Scientist: Which surface does this antibody Fv cover? Its target is a bacterial DUF1653 domain-containing protein.

Target: MKVKKGIYKHFKGHTYKVIGIGRHSESLEEFVVYINTEDENDIWLRPEKMFLENVTKDGETFPRFQFIKED

Starting design: VH: EVKLVESGPELKKPGETVKISCKASGFFSTSSYMNWVKQAPGKGLKWMGWINVKTGEPTYADDFKGRFAFSLETSASTAYLQINNLKNEDTATYFCARDEGGDDPLKYWGQGTTLTVSS VL: DIVMTQAPATLSVTPGDRVSLSCRASQSVSSYLYWYQQKSHESPRLLLKYASTLISGIPSRFSGSGSGSDFTLTINSVEPEDVGMYYCQNDYGVTLTFGGGTKLEIK

This is the structural model for those sequences.
């Protein structure tokens, strides 16, 4: 599993907490489950590949979601 | 029901200042951004930037650094676009648009504010 | 910035036709590709997210395909109310960029 549980900072500035990997009950597709650290009821799902994607600005490449620390 | 309502049409002269409002109602994630999009007459859509609705910190696209300012009035759930020293090329419809949070696309759009700048 | 190129510029069709609109990115945008419809004198309306996920409330005749740098919006059976501009947009980079649009019109 490439995605660690813990605190991530999104490149637009918001902080999210990855709480695990979820499976869609019918398709079995795996999603990174993450929440807004300021509202635990604000829950989001994203395919692992997309979560791990990079962003490019001014010739620099950096993670879309930057791992900060374990919870 | 989530809704974005922009201020009415503006007619201005070069050198003047305009301030366009976008009032949000309904539920929005605290992780969302208010975006501004320009559409010149007969032209496509051009992203101007966003403002973090929680912190009020703006980010501008390169072409919109300078005369353009984003701001918030959180007590009124309203975002503002101010354009200083208006130029003829500022003639356009300006949309506010908002994501649902979580790095999601622009689902909610205002109706657009038409700005005409002419001598 | 990532340049989004849409083709054709104008598409004239008969109601009931199956049509495809092309969107090409200057570099891979993975699946961070969105489609919007804009009717005359209206604001854009989000049709599809992540290349192929249909937005709630959008008719099922709309579908999307592709990943990386080549994407297609398909309208299975065009209806008269589908007349308007169609834009693709990416946010893979820090800057959000839109394509130039495809105008859909009825013959």
């Amino acid at each position: 599993m490439k995605v660690k549980k813990g605190i991530y900072k999104h490149f637009k500035g918001h902080t999210y907490k990855v709480i695990g990997i979820g499976r869609h009950s019918e398709s079995l597709e795996e999603f990174v489950v993450y929440i807004n650290t300021e509202d635990e009821n604000d829950i989001w799902l994203r395919p692992e590949k997309m979560f791990l994607e990079n962003v490019t600005k001014d010739g620099e490449t950096f993670p879309r979601f930057q791992f900060i620390k374990e919870d | 029901e989530v809704k974005l309502v922009e201020s009415g049409p503006e007619l201005k002269k070069p050198g003047e200042t305009v301030k366009i409002s976008c009032k949000a109602s309904g539920f929005f994630s605290t992780s969302s951004y208010m975006n501004w999009v320009k559409q010149a007459p007969g032209k496509g859509l051009k992203w101007m930037g966003w403002i973090n609705v929680k912190t009020g910190e703006p980010t501008y696209a390169d072409d919109f650094k300078g005369r353009f300012a984003f701001s918030l009035e959180t007590s009124a759930s309203t975002a503002y676009l101010q354009i200083n020293n208006l130029k003829n090329e500022d003639t356009a419809t300006y949309f506010c648009a908002r994501d649902e949070g979580g790095d999601d696309p622009l689902k909610y759009w205002g109706q657009g504010t038409t700005l005409t700048v002419s001598s | 910035d990532i340049v989004m190129t849409q083709a054709p510029a104008t598409l004239s069709v008969t109601p009931g036709d199956r049509v495809s609109l092309s969107c090409r990115a200057s570099q891979s945008v993975s699946s961070y590709l969105y489609w919007y419809q804009q009717k005359s004198h209206e604001s854009p309306r989000l049709l599809l997210k992540y290349a192929s996920t249909l937005i709630s409330g959008i008719p099922s005749r709309f579908s999307g395909s592709g990943s990386g740098s080549d994407f297609t919006l398909t309208i299975n059976s065009v209806e008269p109310e589908d007349v308007g501009m169609y834009y693709c947009q990416n946010d893979y980079g820090v800057t959000l960029t839109f394509g130039g649009g495809t105008k859909l019109e009825i013959k």

Colleague: A patch of strands and loops, with a little helix. The heavy chain covers K12, H14, Y16, W44 and R46, and the light chain covers M50, E53 and R64, numbering sequentially along each chain. These structures and binding outcomes are all computed, with no measured affinities behind them.

Scientist: What does heavy-chain S32→E do to the interaction?

Colleague: It loosens it, by prediction. The serine only grazes target H14, and the variant has no reliable pose, so the cause is unclear. The starting design remains the reference.

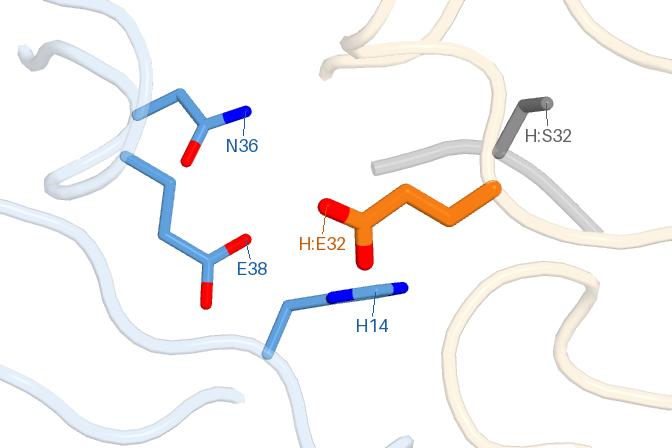
Heavy-chain S32→E overlaid on the earlier pose near target H14, N36 and E38, with the old side chain gray, the new orange and the target blue. In every panel, a dashed line is a polar contact in that particular model; the text follows the consensus of the predictions, so the two can differ.

Scientist: Does binding go down after heavy-chain Y33→R?

Colleague: Yes, predicted binding falls. The tyrosine lies against target K12 and H14 and hydrogen-bonds to the K12 backbone. Arginine yields no trustworthy pose; perhaps its positive charge is unwelcome beside that lysine.

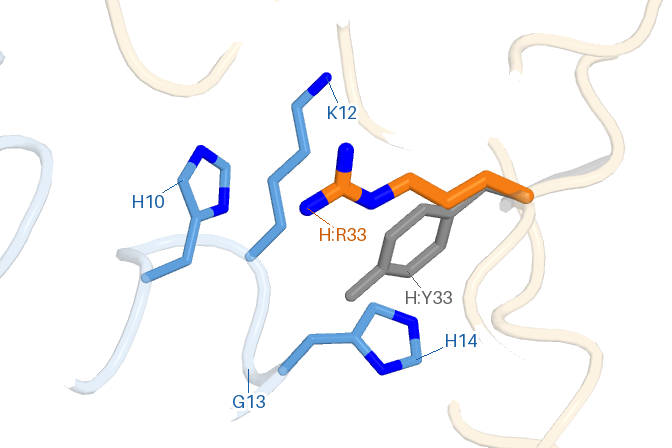
Heavy-chain Y33→R overlaid on the earlier pose, with target H10, K12, G13 and H14.

Scientist: Does heavy-chain G101→H bind more or less tightly than the reference?

Colleague: More tightly, in the model. Glycine hardly reaches target W44, whereas histidine nestles against Y16, Y34 and W44 and hydrogen-bonds to Y34. Filling that aromatic corner probably outweighs a few contacts lost elsewhere. This becomes the reference.

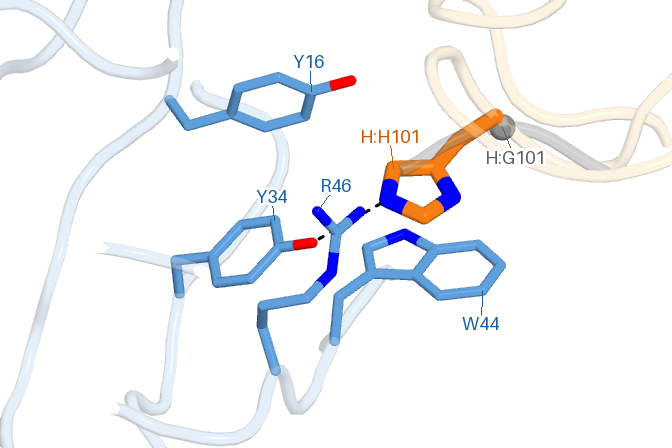
Heavy-chain G101→H with target Y16, Y34, W44 and R46.

Scientist: Does heavy-chain H101→E hold on as well?

Colleague: No, it is predicted to hold less well. Glutamate keeps those contacts and adds a salt bridge to target R46, so contacts alone don't explain it. Burying a charge among aromatic rings may be costly. Histidine stays.

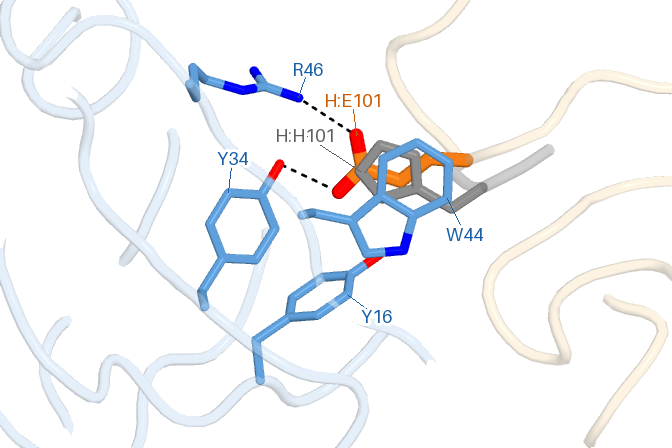
Heavy-chain H101→E with target Y16, Y34, W44 and R46.

Scientist: Should I prioritize heavy-chain G102→P?

Colleague: No particular reason; expected binding is about level. Glycine skims target Y16 and R46, while proline rests on H10, H14 and Y16 and bonds to R46 through its backbone. Hydrogen bonds lost nearby may offset that. The reference keeps glycine.

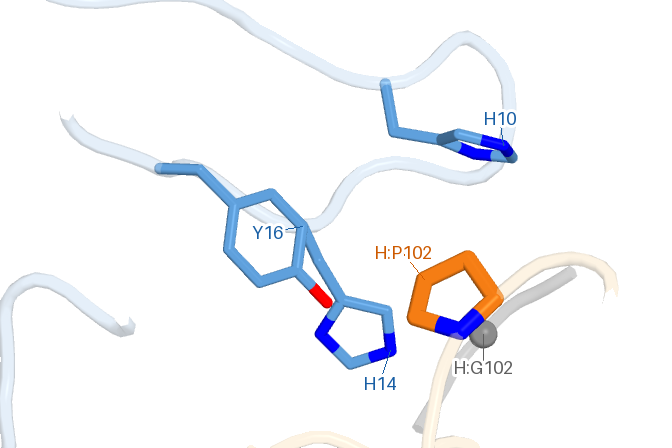
Heavy-chain G102→P with target H10, H14 and Y16.

Scientist: What happens with heavy-chain S32→N and Y33→I plus light-chain Y32→G?

Colleague: The predicted interaction loosens greatly, and no dependable pose emerges. The mutations remove one tyrosine that hydrogen-bonds to target K12 and H14, and another that contacts M50 and R64. Either loss could matter, but no single mutation can be blamed.

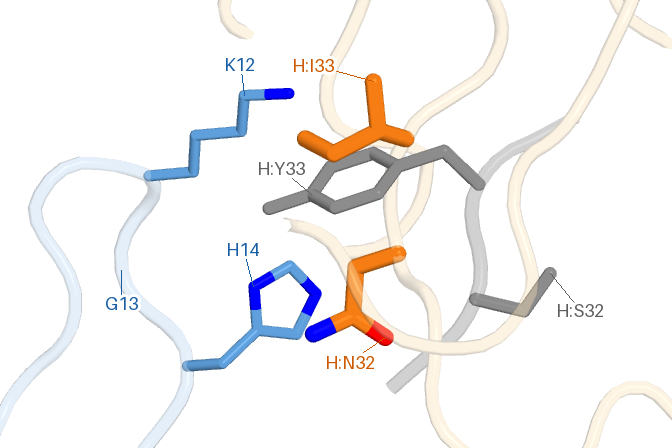
Heavy-chain Y33→I and S32→N with target K12, G13 and H14.

Scientist: Does heavy-chain S31→N lower binding?

Colleague: No, computed binding rises. Asparagine keeps serine's backbone bond to target H14 and its contact with H14 and Y16. Its longer amide side chain adds hydrogen bonds to H14 and the T15 backbone, the likely source of the gain. It joins H101 in the reference.

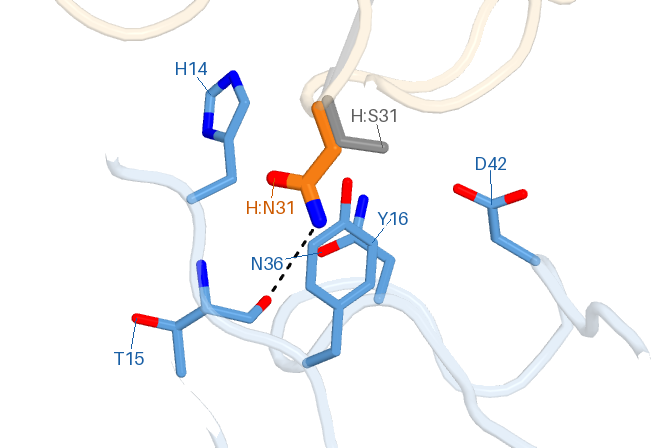
Heavy-chain S31→N with target H14, T15, Y16, N36 and D42.

Scientist: Is binding tighter or weaker with heavy-chain N31→W and H101→I plus light-chain S30→K?

Colleague: Far weaker, the prediction says, with no credible pose. The replaced side chains hydrogen-bond to target H14 and T15, to Y34, and to E53, respectively. Disturbing them together may be too much, though their shares can't be separated.

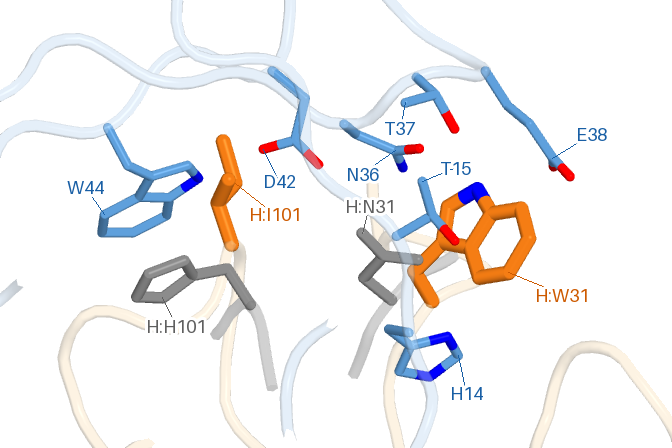
Heavy-chain N31→W and H101→I overlaid on the earlier pose, with target H14, T15, N36, E38, D42 and W44.

Scientist: Does the grip survive heavy-chain T30→S and G102→E plus light-chain Y32→E?

Colleague: It weakens in the model. Heavy-chain S30 retains the bond to target N36, and E102 gains bonds to K12, H14 and Y16, but heavy-chain N31 loses its bonds to H14. Light-chain E32 forms a salt bridge with target R64, yet gives up the ring against M50 and approaches the like-charged E53. Those costs may dominate.

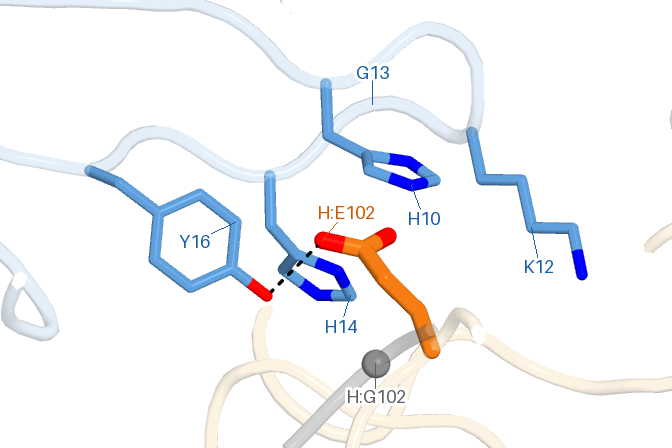
Heavy-chain G102→E with target H10, K12, G13, H14 and Y16.

Scientist: Is heavy-chain Y33→D worth prioritizing?

Colleague: Not by itself; predicted binding barely moves. Aspartate trades tyrosine's bond to the target K12 backbone for a salt bridge with K12 and a hydrogen bond to H14. Heavy-chain D99 also pairs with K12, while contacts slip elsewhere. The exchange looks even, and the reference keeps tyrosine.

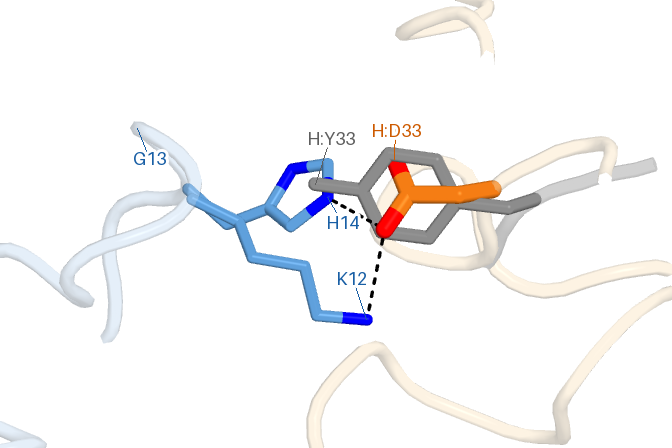
Heavy-chain Y33→D with target K12, G13 and H14.

Scientist: What does heavy-chain H101→E do now that N31 is present?

Colleague: It sharply loosens the modelled interaction. Glutamate again touches the target's aromatic rings and pairs with R46, but histidine's backbone bond to Y16 disappears, as do light-chain bonds to R46 and R64. In both backgrounds, the salt bridge seems a poor exchange for histidine.

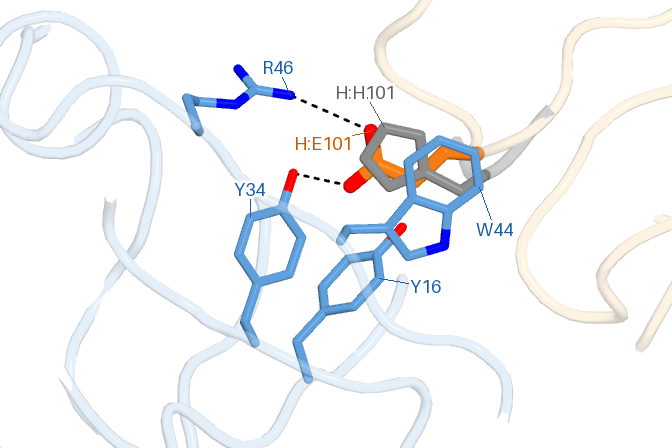
Heavy-chain H101→E with target Y16, Y34, W44 and R46.

Scientist: Does binding drop with light-chain Y32→Q?

Colleague: Yes, it is expected to drop. Tyrosine leans on target M50 and R64 and hydrogen-bonds to R46 and R64. Glutamine merely brushes M50, E53 and R64, suggesting that this site needs a broad ring.

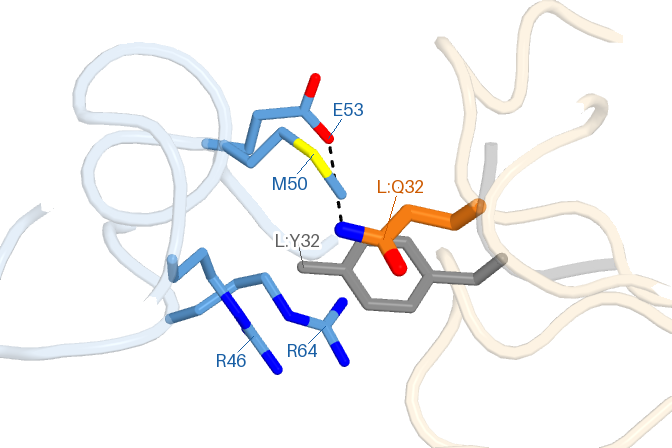
Light-chain Y32→Q with target R46, M50, E53 and R64.

Scientist: How tightly does heavy-chain Y33→D with light-chain Y32→W and D91→A bind, against the reference?

Colleague: Much more tightly, as predicted, so all three enter the reference. Heavy-chain D33 and D99 pair with target K12. Light-chain A91 gives up aspartate's salt bridge to that lysine but keeps the backbone bond to R64. Light-chain W32 loses tyrosine's bonds to target R46 and R64, instead spreading across M50, E53 and R64 and hydrogen-bonding to E53. This variant alone cannot apportion the credit.

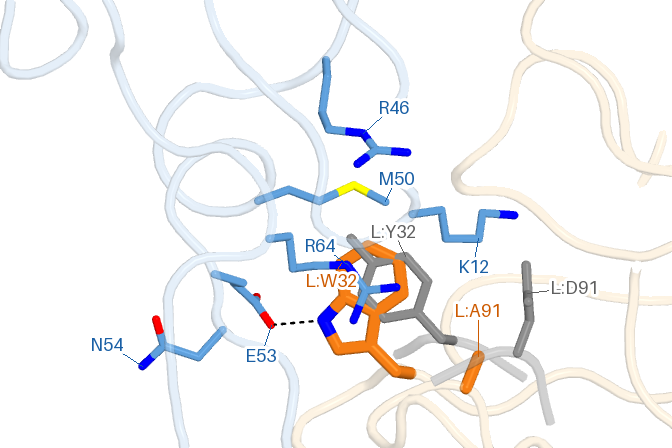
Light-chain Y32→W and D91→A with target K12, R46, M50, E53, N54 and R64.

Scientist: Does it hold as well with light-chain W32→Y, the original residue?

Colleague: No, the computed hold is far weaker, which shows that tryptophan matters in this background. Tyrosine hydrogen-bonds to target E53, R64 and the M50 backbone, but no longer lies against E53. The larger ring's coverage apparently counts for more than extra hydrogen bonds. Tryptophan stays.

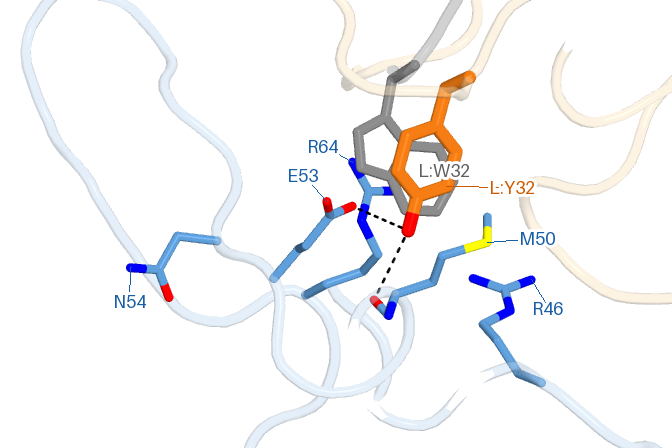
Light-chain W32→Y with target R46, M50, E53, N54 and R64.

Scientist: Should I put heavy-chain N52→H high on my list?

Colleague: There is no need; predicted binding is about the same. Asparagine scarcely meets target K12 and H14. Histidine touches H14 and hydrogen-bonds to it, but heavy-chain K54 loses its own bond there, so one may simply replace the other. The reference stands.

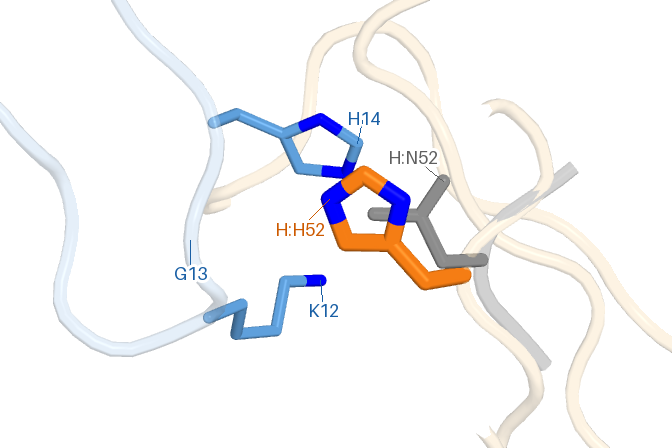
Heavy-chain N52→H with target K12, G13 and H14.

Scientist: And what does heavy-chain E100→Q do?

Colleague: Nothing notable; the modelled interaction holds. Both side chains rest against target W44, so the charge seems dispensable. The reference keeps glutamate.

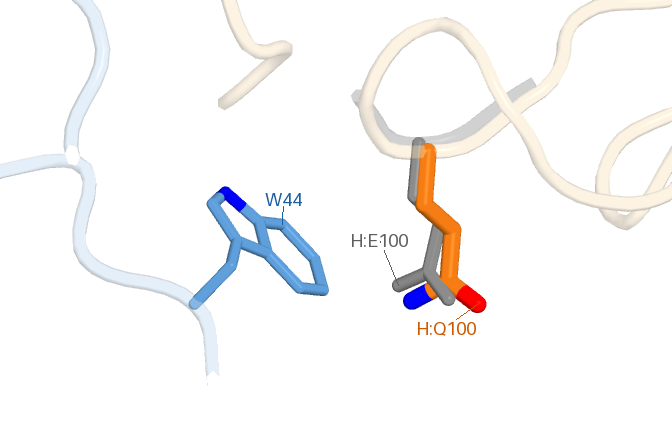
Heavy-chain E100→Q with target W44.

Scientist: Which design is best overall?

Colleague: The one carrying heavy-chain S31→N, Y33→D and G101→H with light-chain Y32→W and D91→A. It is predicted to bind far better than the starting design, with a confidently modelled interface.

Final design: VH: EVKLVESGPELKKPGETVKISCKASGFFSTNSDMNWVKQAPGKGLKWMGWINVKTGEPTYADDFKGRFAFSLETSASTAYLQINNLKNEDTATYFCARDEHGDDPLKYWGQGTTLTVSS VL: DIVMTQAPATLSVTPGDRVSLSCRASQSVSSWLYWYQQKSHESPRLLLKYASTLISGIPSRFSGSGSGSDFTLTINSVEPEDVGMYYCQNAYGVTLTFGGGTKLEIK

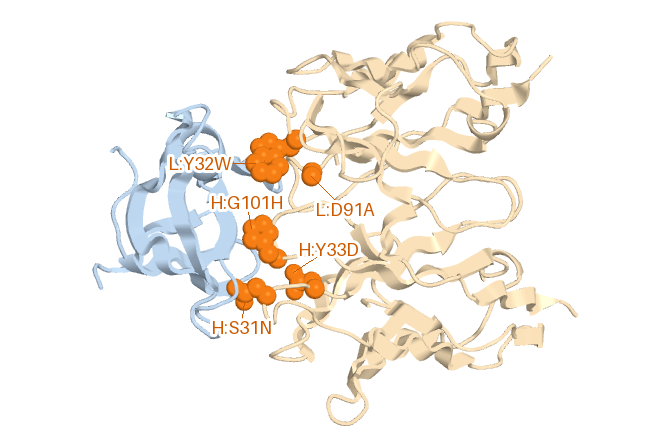
The whole final complex, with the target pale blue, the binder pale orange and side chains that differ from the start as orange spheres.

Scientist: So what does this target want from a binder?

Colleague: The predictions favor histidine at heavy-chain 101 against target Y34 and W44, asparagine at heavy-chain 31 bonding to H14 and T15, and tryptophan at light-chain 32 across M50, E53 and R64. Heavy-chain 33 accepts tyrosine or aspartate beside target K12. Heavy-chain D103 pairs with target R46 and R64, though no variant tests it, and light-chain A91 is never tested alone. Heavy-chain 52, 100 and 102 each tolerate a substitution without a clear gain.

The predictions argue against arginine at heavy-chain 33, glutamate at heavy-chain 32 or 101, and losing the ring at light-chain 32. On this surface, an added salt bridge or hydrogen bond need not make up for a well-placed ring.